The target was a 2Fe-2S ferredoxin-type domain-containing protein.

Target sequence: MSDFYEPWEKLIRLVILGRAFEVPEKNILLRQLQYISEDIGMGRYCWNGECRYCEVHFEKPGDPTQYPGLACRVRGTDGMRLTKLAPEVRYNLSDALAAAPPEEDAPEPSPRPSTPPAD

Starting minibinder sequence: QLPSKPKTDRQVTEHMNAIKDLVYLIRKTKSKKEVREYKRELMKIARVIQRWIEKNKGSEYALNIKDDLKLLLRMASR

A model of the two together, with the target as the first chain:
């Protein structure tokens, strides 16, 4: 595996705006997003929490709370769901988001998919 | 202008952004002469950042910058 990543043994599920991805475990979330899309590397991120261009909102399996976080400071864990992306992040992920399968079509569902009561 | 030895995190970020600007120019420009000039300037800034990384090798921030720089250098080579 590339030298860009902290040592990891498996890919884990990351759901972004309803789309399913597999990313390296044990890495900073912004680096996990770079695994999905090299365009993240061209983003104007400071990597030290100052600029906040990497801001996301996320949920964890079994916890319906929406947490704000900085992708350069948070580590993605299996089944994490990103529900809101700052403009820089959304822009840099746009092609990857368009190509990814919806979460419901992925080979195995997220451990706790958040389905709104639509009916 | 970029200082020859970045002293603050903001200055490191400014150096990295200058590299990103050069990567964009290298990928957009057709003139081989101009591309060679952009690559030369990119490597000059990269050496400054590499020295900073060595001086700060115990920090998580420096590791993130090191990995980001490796990616940017790869993108510039195509």
């Amino acid at each position: 595996m590339s030298d860009f990543y902290e040592p990891w043994e498996k890919l884990i599920r990351l759901v972004i705006l309803g789309r399913a991805f597999e990313v390296p475990e044990k890495n900073i979330l912004l680096r996990q997003l770079q695994y999905i899309s090299e365009d993240i590397g061209m983003g104007r991120y400071c990597w030290n929490g100052e600029c906040r261009y990497c801001e996301v909102h996320f949920e964890k399996p079994g916890d319906p709370t929406q947490y704000p976080g900085l992708a350069c400071r948070v580590r993605g864990t299996d089944g994490m769901r990103l529900t809101k992306l700052a403009p820089e992040v959304r822009y840099n992920l746009s092609d990857a988001l368009a190509a990814a399968p919806p979460e419901e079509d992925a080979p195995e569902p997220s451990p706790r998919p958040s389905t709104p009561p639509a009916d | 202008q970029l200082p020859s030895k970045p002293k603050t995190d903001r200055q490191v970020t400014e150096h990295m952004n200058a590299i990103k600007d050069l990567v964009y120019l290298i990928r957009k420009t057709k003139s081989k002469k101009e591309v060679r000039e952009y690559k030369r300037e990119l490597m000059k800034i990269a050496r400054v950042i590499q020295r900073w990384i060595e001086k700060n090798k115990g920090s998580e921030y420096a590791l993130n910058i090191k990995d980001d720089l490796k990616l940017l250098l790869r993108m510039a080579s195509r």

All structures and binding effects here were model predictions, and experiments might tell a different story.

## Mutant 1: Asn17→Asp

We began in the binder's first helix with Asn17→Asp, where the asparagine rested against the target's Arg44. This mutant was predicted to bind far less tightly than the starting design, which remained the running best. It could not be placed reliably on the target. An acid beside an arginine sounded attractive, and we had no trustworthy contacts to explain why it fared so badly.

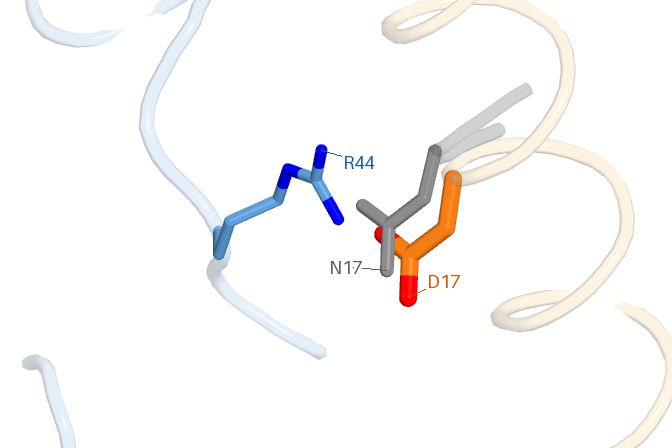
Asn17→Asp, with the binder's old side chain in gray, its new one in orange and the target's Arg44 in blue. Only one of the repeated predictions is pictured each time, with dashes for its possible hydrogen bonds; the discussion ignores those that don't recur across predictions.

## Mutant 2: Asp9→Gln

Earlier in the same helix, Asp9→Gln replaced a binder residue that hydrogen-bonded to the target's Asn48. The predicted outcome for engagement of the target was a large loss. No dependable binding arrangement emerged. Glutamine can also form hydrogen bonds, so the missing negative charge may have been what mattered.

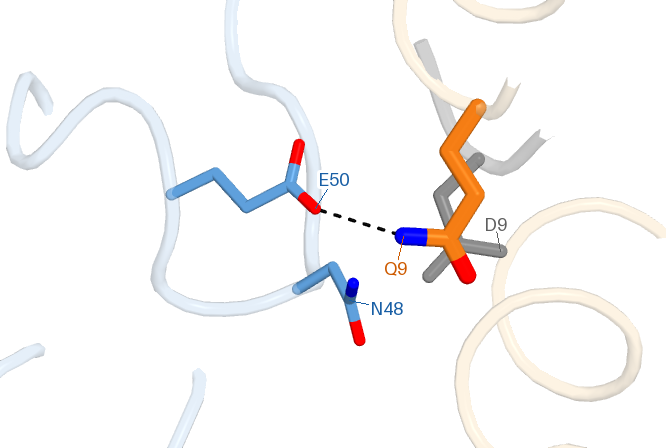
The binder's Asp9→Gln, with target residues Asn48 and Glu50.

## Mutant 3: Lys70→Glu

Over in the binder's third helix, Lys70→Glu reversed the charge of a side chain lying against the target's Phe4. Here the substitution lowered predicted binding. The mutant's position was uncertain, but one plausible reason was repulsion between the new acid and the target's nearby Asp3.

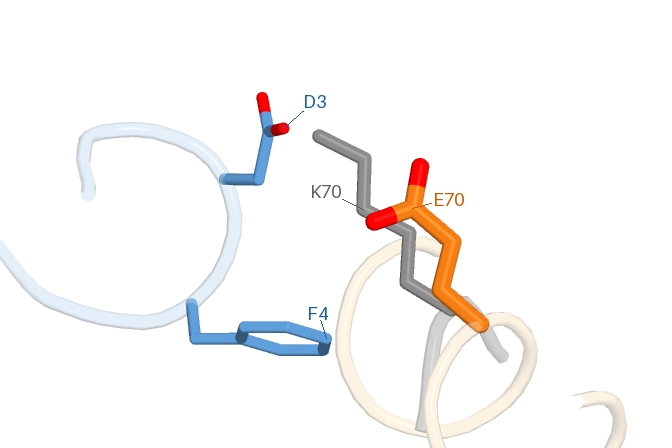
The binder's Lys70→Glu, with target residues Asp3 and Phe4.

## Mutant 4: Asp21→Asn

Back in the first helix, Asp21→Asn neutralized a binder residue that formed a salt bridge with the target's Arg44. With asparagine installed, the design was expected to be an inferior binder. The model offered no reliable picture of the complex. Since the two side chains are nearly the same size, the loss probably reflected the missing charge pair.

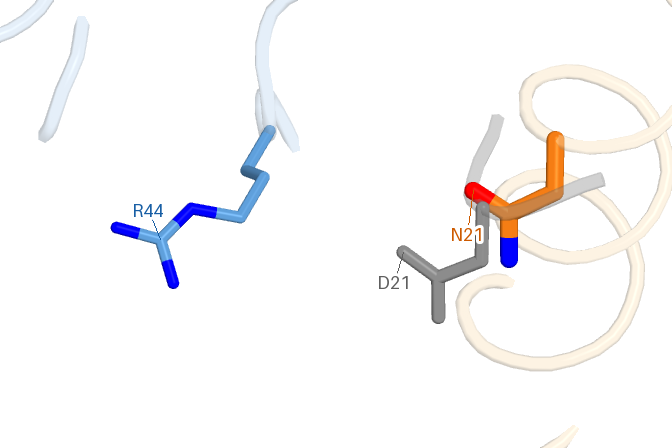
The binder's Asp21→Asn beside the target's Arg44.

## Mutant 5: Met75→Phe

Near the end of the binder's third helix, Met75→Phe changed a residue that touched the target's Met42. Our model suggested that this hindered recognition of the target. The new contacts could not be established, though a rigid ring may have fitted this spot less easily than a flexible methionine.

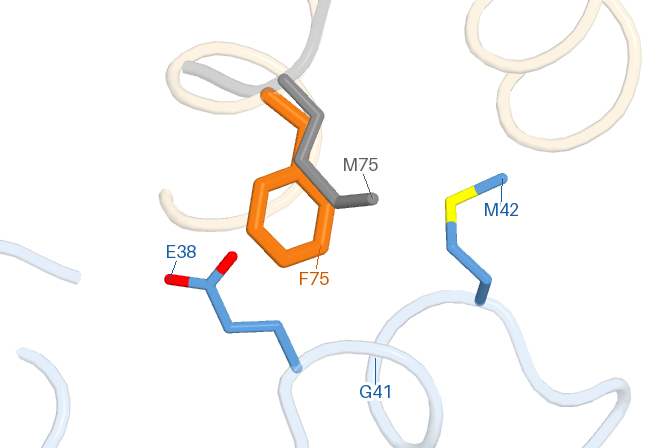
The binder's Met75→Phe, with target residues Glu38, Gly41 and Met42.

## Mutant 6: Asp9→Glu

Asp9→Glu added one carbon to the first-helix acid that hydrogen-bonded to the target's Asn48. Placed in the running best, it seemed inconsequential for predicted binding, and it was not kept. The glutamate preserved the hydrogen bond, although it sat near the like charge of the target's Glu50. Set beside the similarly sized glutamine, it suggested that charge mattered more here than exact length.

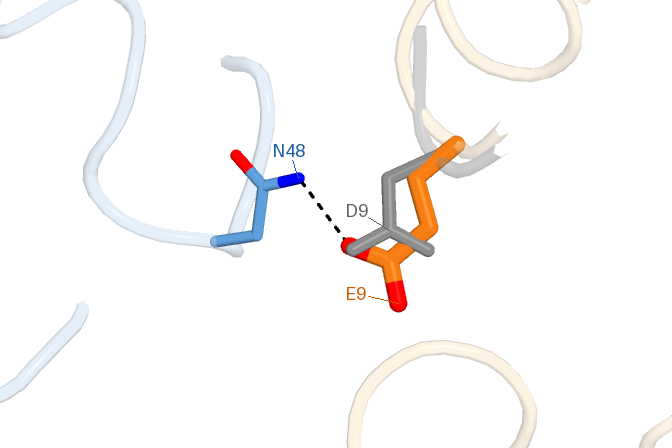
The binder's Asp9→Glu beside the target's Asn48.

## Mutant 7: Asp9→Tyr

At the same binder position, Asp9→Tyr exchanged the acidic partner of the target's Asn48 for an aromatic ring bearing a hydroxyl. This mutant was computed to bind much more weakly than the running best. It had no convincing placement on the target. Like glutamine, tyrosine lacked the negative charge, which was a likely cause, and its bulk may have added to the trouble.

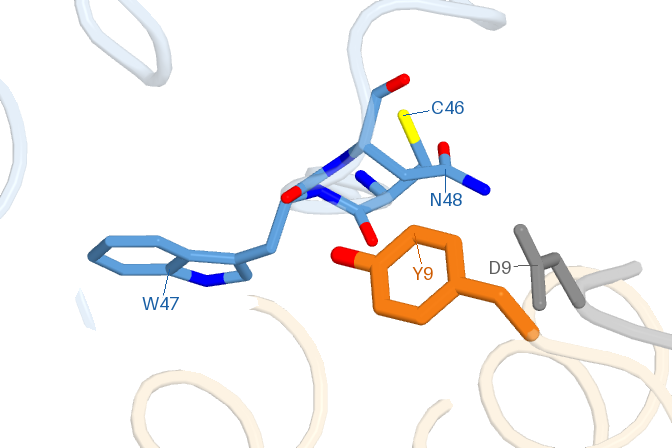
The binder's Asp9→Tyr laid onto the earlier design's pose, with target residues Cys46, Trp47 and Asn48.

## Mutant 8: Val23→Phe

Further along the binder's first helix, Val23→Phe enlarged a residue that leaned on the target's Met42. The modelled result for target engagement was a severe loss. How the mutant would sit remained unresolved. The binder's Lys20 and Met75 already shared that methionine, so there may have been too little room for a ring.

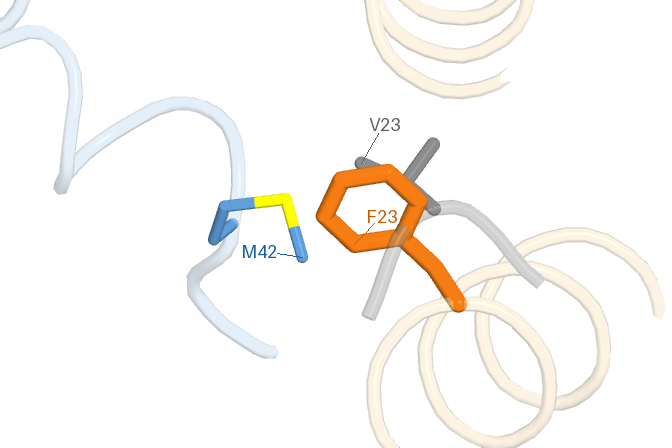
The binder's Val23→Phe beside the target's Met42.

## Mutant 9: Pro6→Ile

Pro6→Ile fell in the loop ahead of the binder's first helix, where the proline had no lasting contact with the target. Here the substitution raised predicted binding, and the mutant became the running best. The isoleucine made no lasting contact either, and the binder's Thr13 lost touch with the target's Cys46. The contacts did not explain the gain.

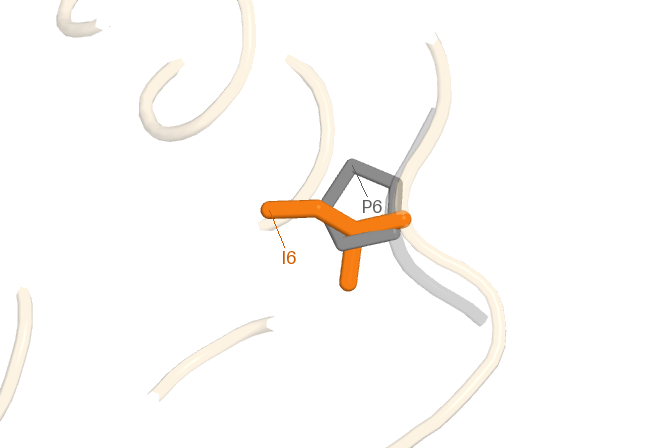
The binder's Pro6→Ile, with no target residue close enough to be drawn.

## Mutant 10: Asp67→Leu

With Ile6 carried forward, Asp67→Leu replaced an acid in the binder's third helix that lay against the target's Phe4. With leucine in place, the design was predicted to be a far superior binder, and it took over as the running best.

The leucine nestled against the target's Phe4, Tyr5 and Arg31. Meanwhile the target's Glu6 gained a contact with the binder's Leu63 and was no longer close to the like-charged binder residue Glu60. A hydrophobic side chain probably suited this largely aromatic patch better than a carboxylate, which is costly to pull out of water.

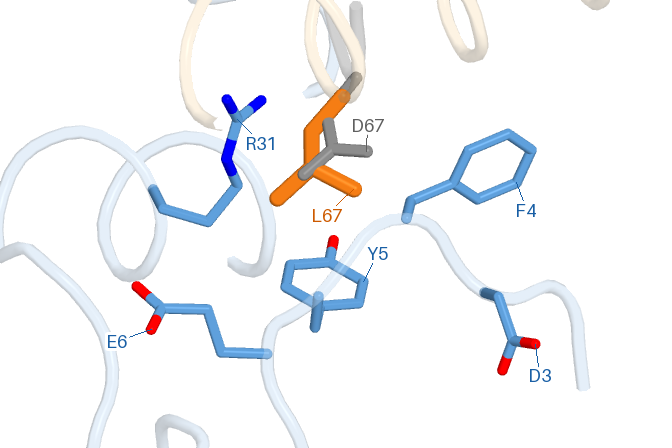
The binder's Asp67→Leu, with target residues Asp3, Phe4, Tyr5, Glu6 and Arg31.

## Mutant 11: Lys20→Pro

On the binder now carrying Ile6 and Leu67, Lys20→Pro removed a first-helix lysine that touched the target's Met42 and hydrogen-bonded to the backbone of its Gly43. The model suggested that this impaired recognition.

Proline still touched Met42, but the hydrogen bond vanished, and the binder's Asn17 and Asp21 both let go of the target's Arg44. New contacts from the third helix, to the target's Trp47 backbone and Glu38, did not compensate. Proline tends to distort helices, which may explain why the damage spread to its neighbors.

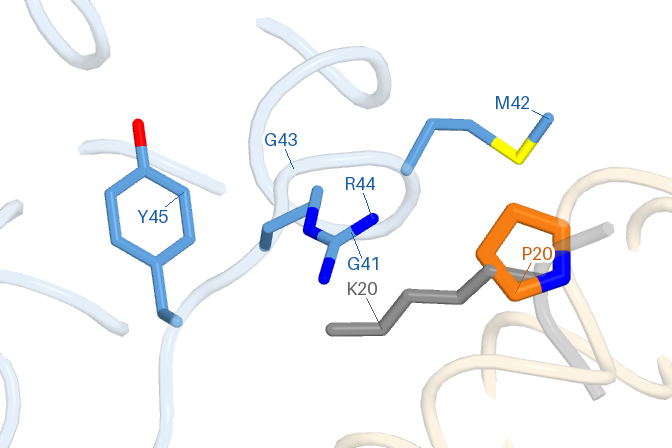
The binder's Lys20→Pro, with the target's stretch from Gly41 to Tyr45.

## Mutant 12: Val23→Glu

Val23→Glu put a charge where the binder's first-helix valine met the target's Met42. In the running best, it appeared unfavorable to computed binding. The glutamate still reached Met42, and the binder's Leu72 joined it there. The likely problem was the nature of the contact, with an acid against a greasy side chain. Together with the phenylalanine mutant, this pointed to a preference for something compact and nonpolar.

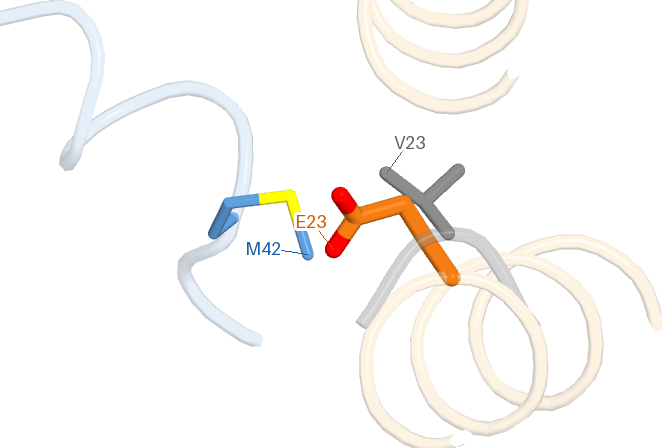
The binder's Val23→Glu beside the target's Met42.

## Mutant 13: Asn64→Trp

Next came Asn64→Trp in the binder's third helix. The asparagine lay against the target's Trp47, and its backbone hydrogen-bonded to the target's Arg31. This mutant was predicted to hold the target less tightly than the running best.

Tryptophan kept both interactions and also reached the target's Glu6 and Ile28, while the binder's Leu63 lost its contact with Glu6. Touching more of the target was thus no guarantee of improvement, perhaps because the site suited a small polar side chain.

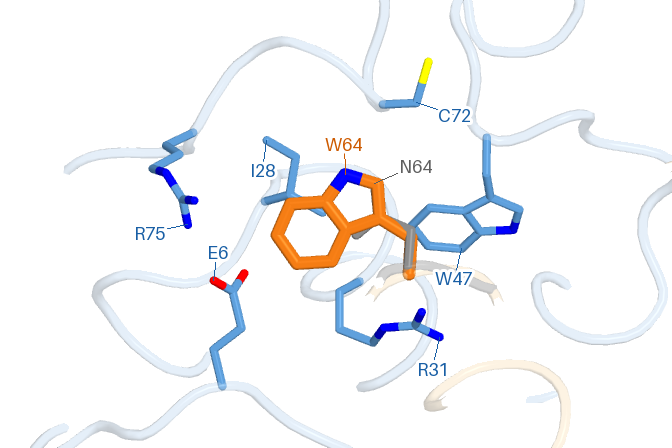
The binder's Asn64→Trp, with target residues including Glu6, Ile28, Arg31 and Trp47.

## Mutant 14: Asn64→Val

Asn64→Val gave a small nonpolar side chain to that same binder position, where asparagine engaged the target's Trp47 and Arg31. The computed outcome for engagement was a loss. Both interactions survived, and the binder's Thr13 regained the target's Cys46, but the binder's Leu67 slipped away from the target's Tyr5. With large and small hydrophobic replacements both falling short, asparagine's polar amide seemed worth keeping.

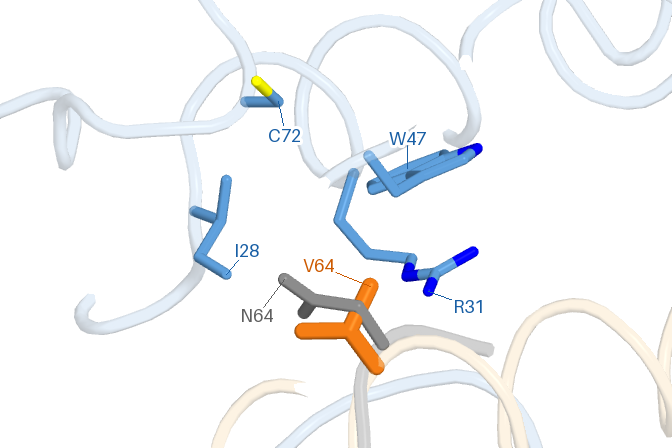
The binder's Asn64→Val, with target residues Ile28, Arg31, Trp47 and Cys72.

## Mutant 15: Leu67→Val

One helical turn along, Leu67→Val shortened the binder side chain that spanned the target's Phe4, Tyr5 and Arg31. Here the substitution reduced modelled binding. Valine held on to Phe4 and Arg31 but missed Tyr5, and the binder's Leu63 parted from the target's Glu6. Leucine's advantage apparently depended on its reach as well as its hydrophobicity.

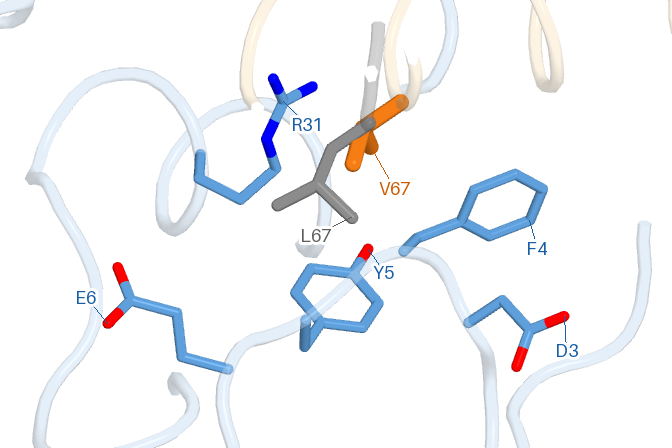
The binder's Leu67→Val, with target residues Asp3, Phe4, Tyr5, Glu6 and Arg31.

## Mutant 16: Lys70→Arg

Lys70→Arg swapped one base for another in the binder's third helix. In the running best, the lysine touched the target's Asp3 and Phe4 and hydrogen-bonded to the Asp3 backbone. With arginine installed, the design was expected to be a roughly equivalent binder, so lysine stayed.

Arginine reproduced those interactions, and the binder's Leu71 picked up a contact with the target's Glu38. Given the earlier loss with glutamate, either long, positive side chain seemed to serve here.

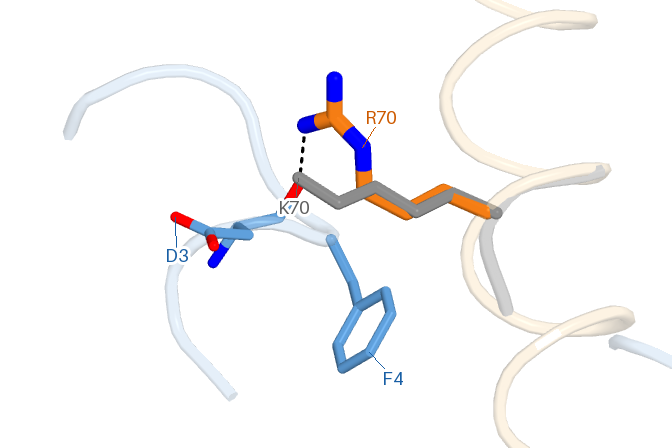
The binder's Lys70→Arg, with target residues Asp3 and Phe4.

## Mutant 17: Asp68→Asn

Asp68→Asn took the charge off a third-helix binder residue that rested on the target's Trp47 and hydrogen-bonded to it. Our model suggested that this enhanced recognition, and the mutant became the running best.

Asparagine kept those interactions and added a hydrogen bond to the backbone of the target's Gly41. Its amide can donate a hydrogen bond where a carboxylate cannot, which plausibly explained the gain. The surroundings shifted too. The binder's Asn64 bonded to the Trp47 backbone, its Leu72 met the target's Met42, and its Arg74 formed a salt bridge with the target's Glu38. In exchange, the Asn64 backbone lost its bond to the target's Arg31, and the binder's Glu60 lost a salt bridge with the target's Arg75.

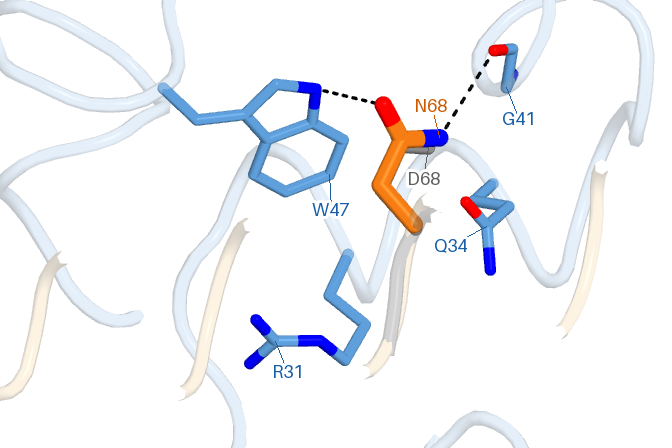
The binder's Asp68→Asn, with target residues Arg31, Gln34, Gly41 and Trp47.

## Mutant 18: Asn17→Tyr

With Asn68 carried forward too, Asn17→Tyr placed a ring where the binder's first-helix asparagine touched the target's Arg44. It seemed to make little difference to predicted binding, and it was not adopted. Tyrosine also lay against Arg44. The binder's Lys70 gained contact with the target's Asp3, while its Arg74 lost the bridge to the target's Glu38. Position 17 apparently tolerated neutral bulk much better than the acid tried earlier.

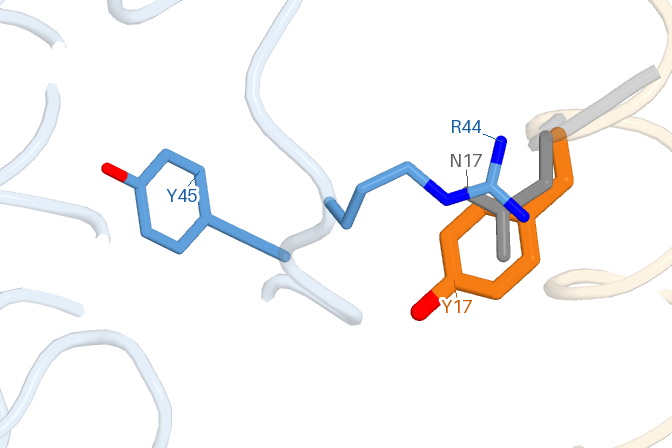
The binder's Asn17→Tyr, with target residues Arg44 and Tyr45.

## The resulting design and its lessons

The overall best was mutant 17, which combined Pro6→Ile, Asp67→Leu and Asp68→Asn. It was predicted to bind far better than the starting design, and its interface was modelled with confidence.

Final sequence: QLPSKIKTDRQVTEHMNAIKDLVYLIRKTKSKKEVREYKRELMKIARVIQRWIEKNKGSEYALNIKLNLKLLLRMASR

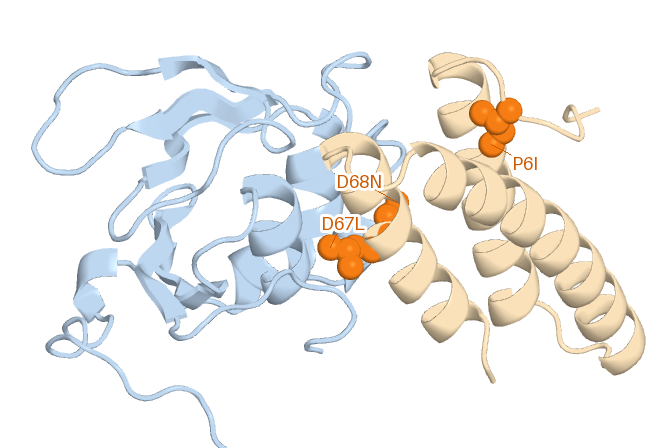
The whole final complex, with the target in pale blue, the binder in pale orange and the side chains changed by Pro6→Ile, Asp67→Leu and Asp68→Asn as orange spheres.

So what did this target want? On the binder's third helix, the predictions favored a hydrophobic residue with leucine's reach at position 67, against the target's Phe4, Tyr5 and Arg31. They favored small neutral amides at 64 and 68, around the target's Trp47, and a positive side chain at 70, near its Asp3 and Phe4. The binder's Tyr61, Leu63, Leu71, Leu72 and Arg74 also lined the interface, but were never varied.

On the first helix, they favored lysine at 20, bonding to the backbone of the target's Gly43 and Tyr45, with a neutral residue at 17 and an acid at 21 facing the target's Arg44. Position 9 did best with an acid, although its hydrogen bond to the target's Asn48 was absent from the final model. Around the target's Met42, the preference was for compact valine at binder position 23 and flexible methionine at 75. Isoleucine at loop position 6 helped for no visible reason.

The predictions argued against acids at binder positions 17, 23, 67 and 70, removing the charge at 9 or 21, proline at 20, hydrophobic replacements at 64, and phenylalanine at 23 or 75, beside the target's Met42.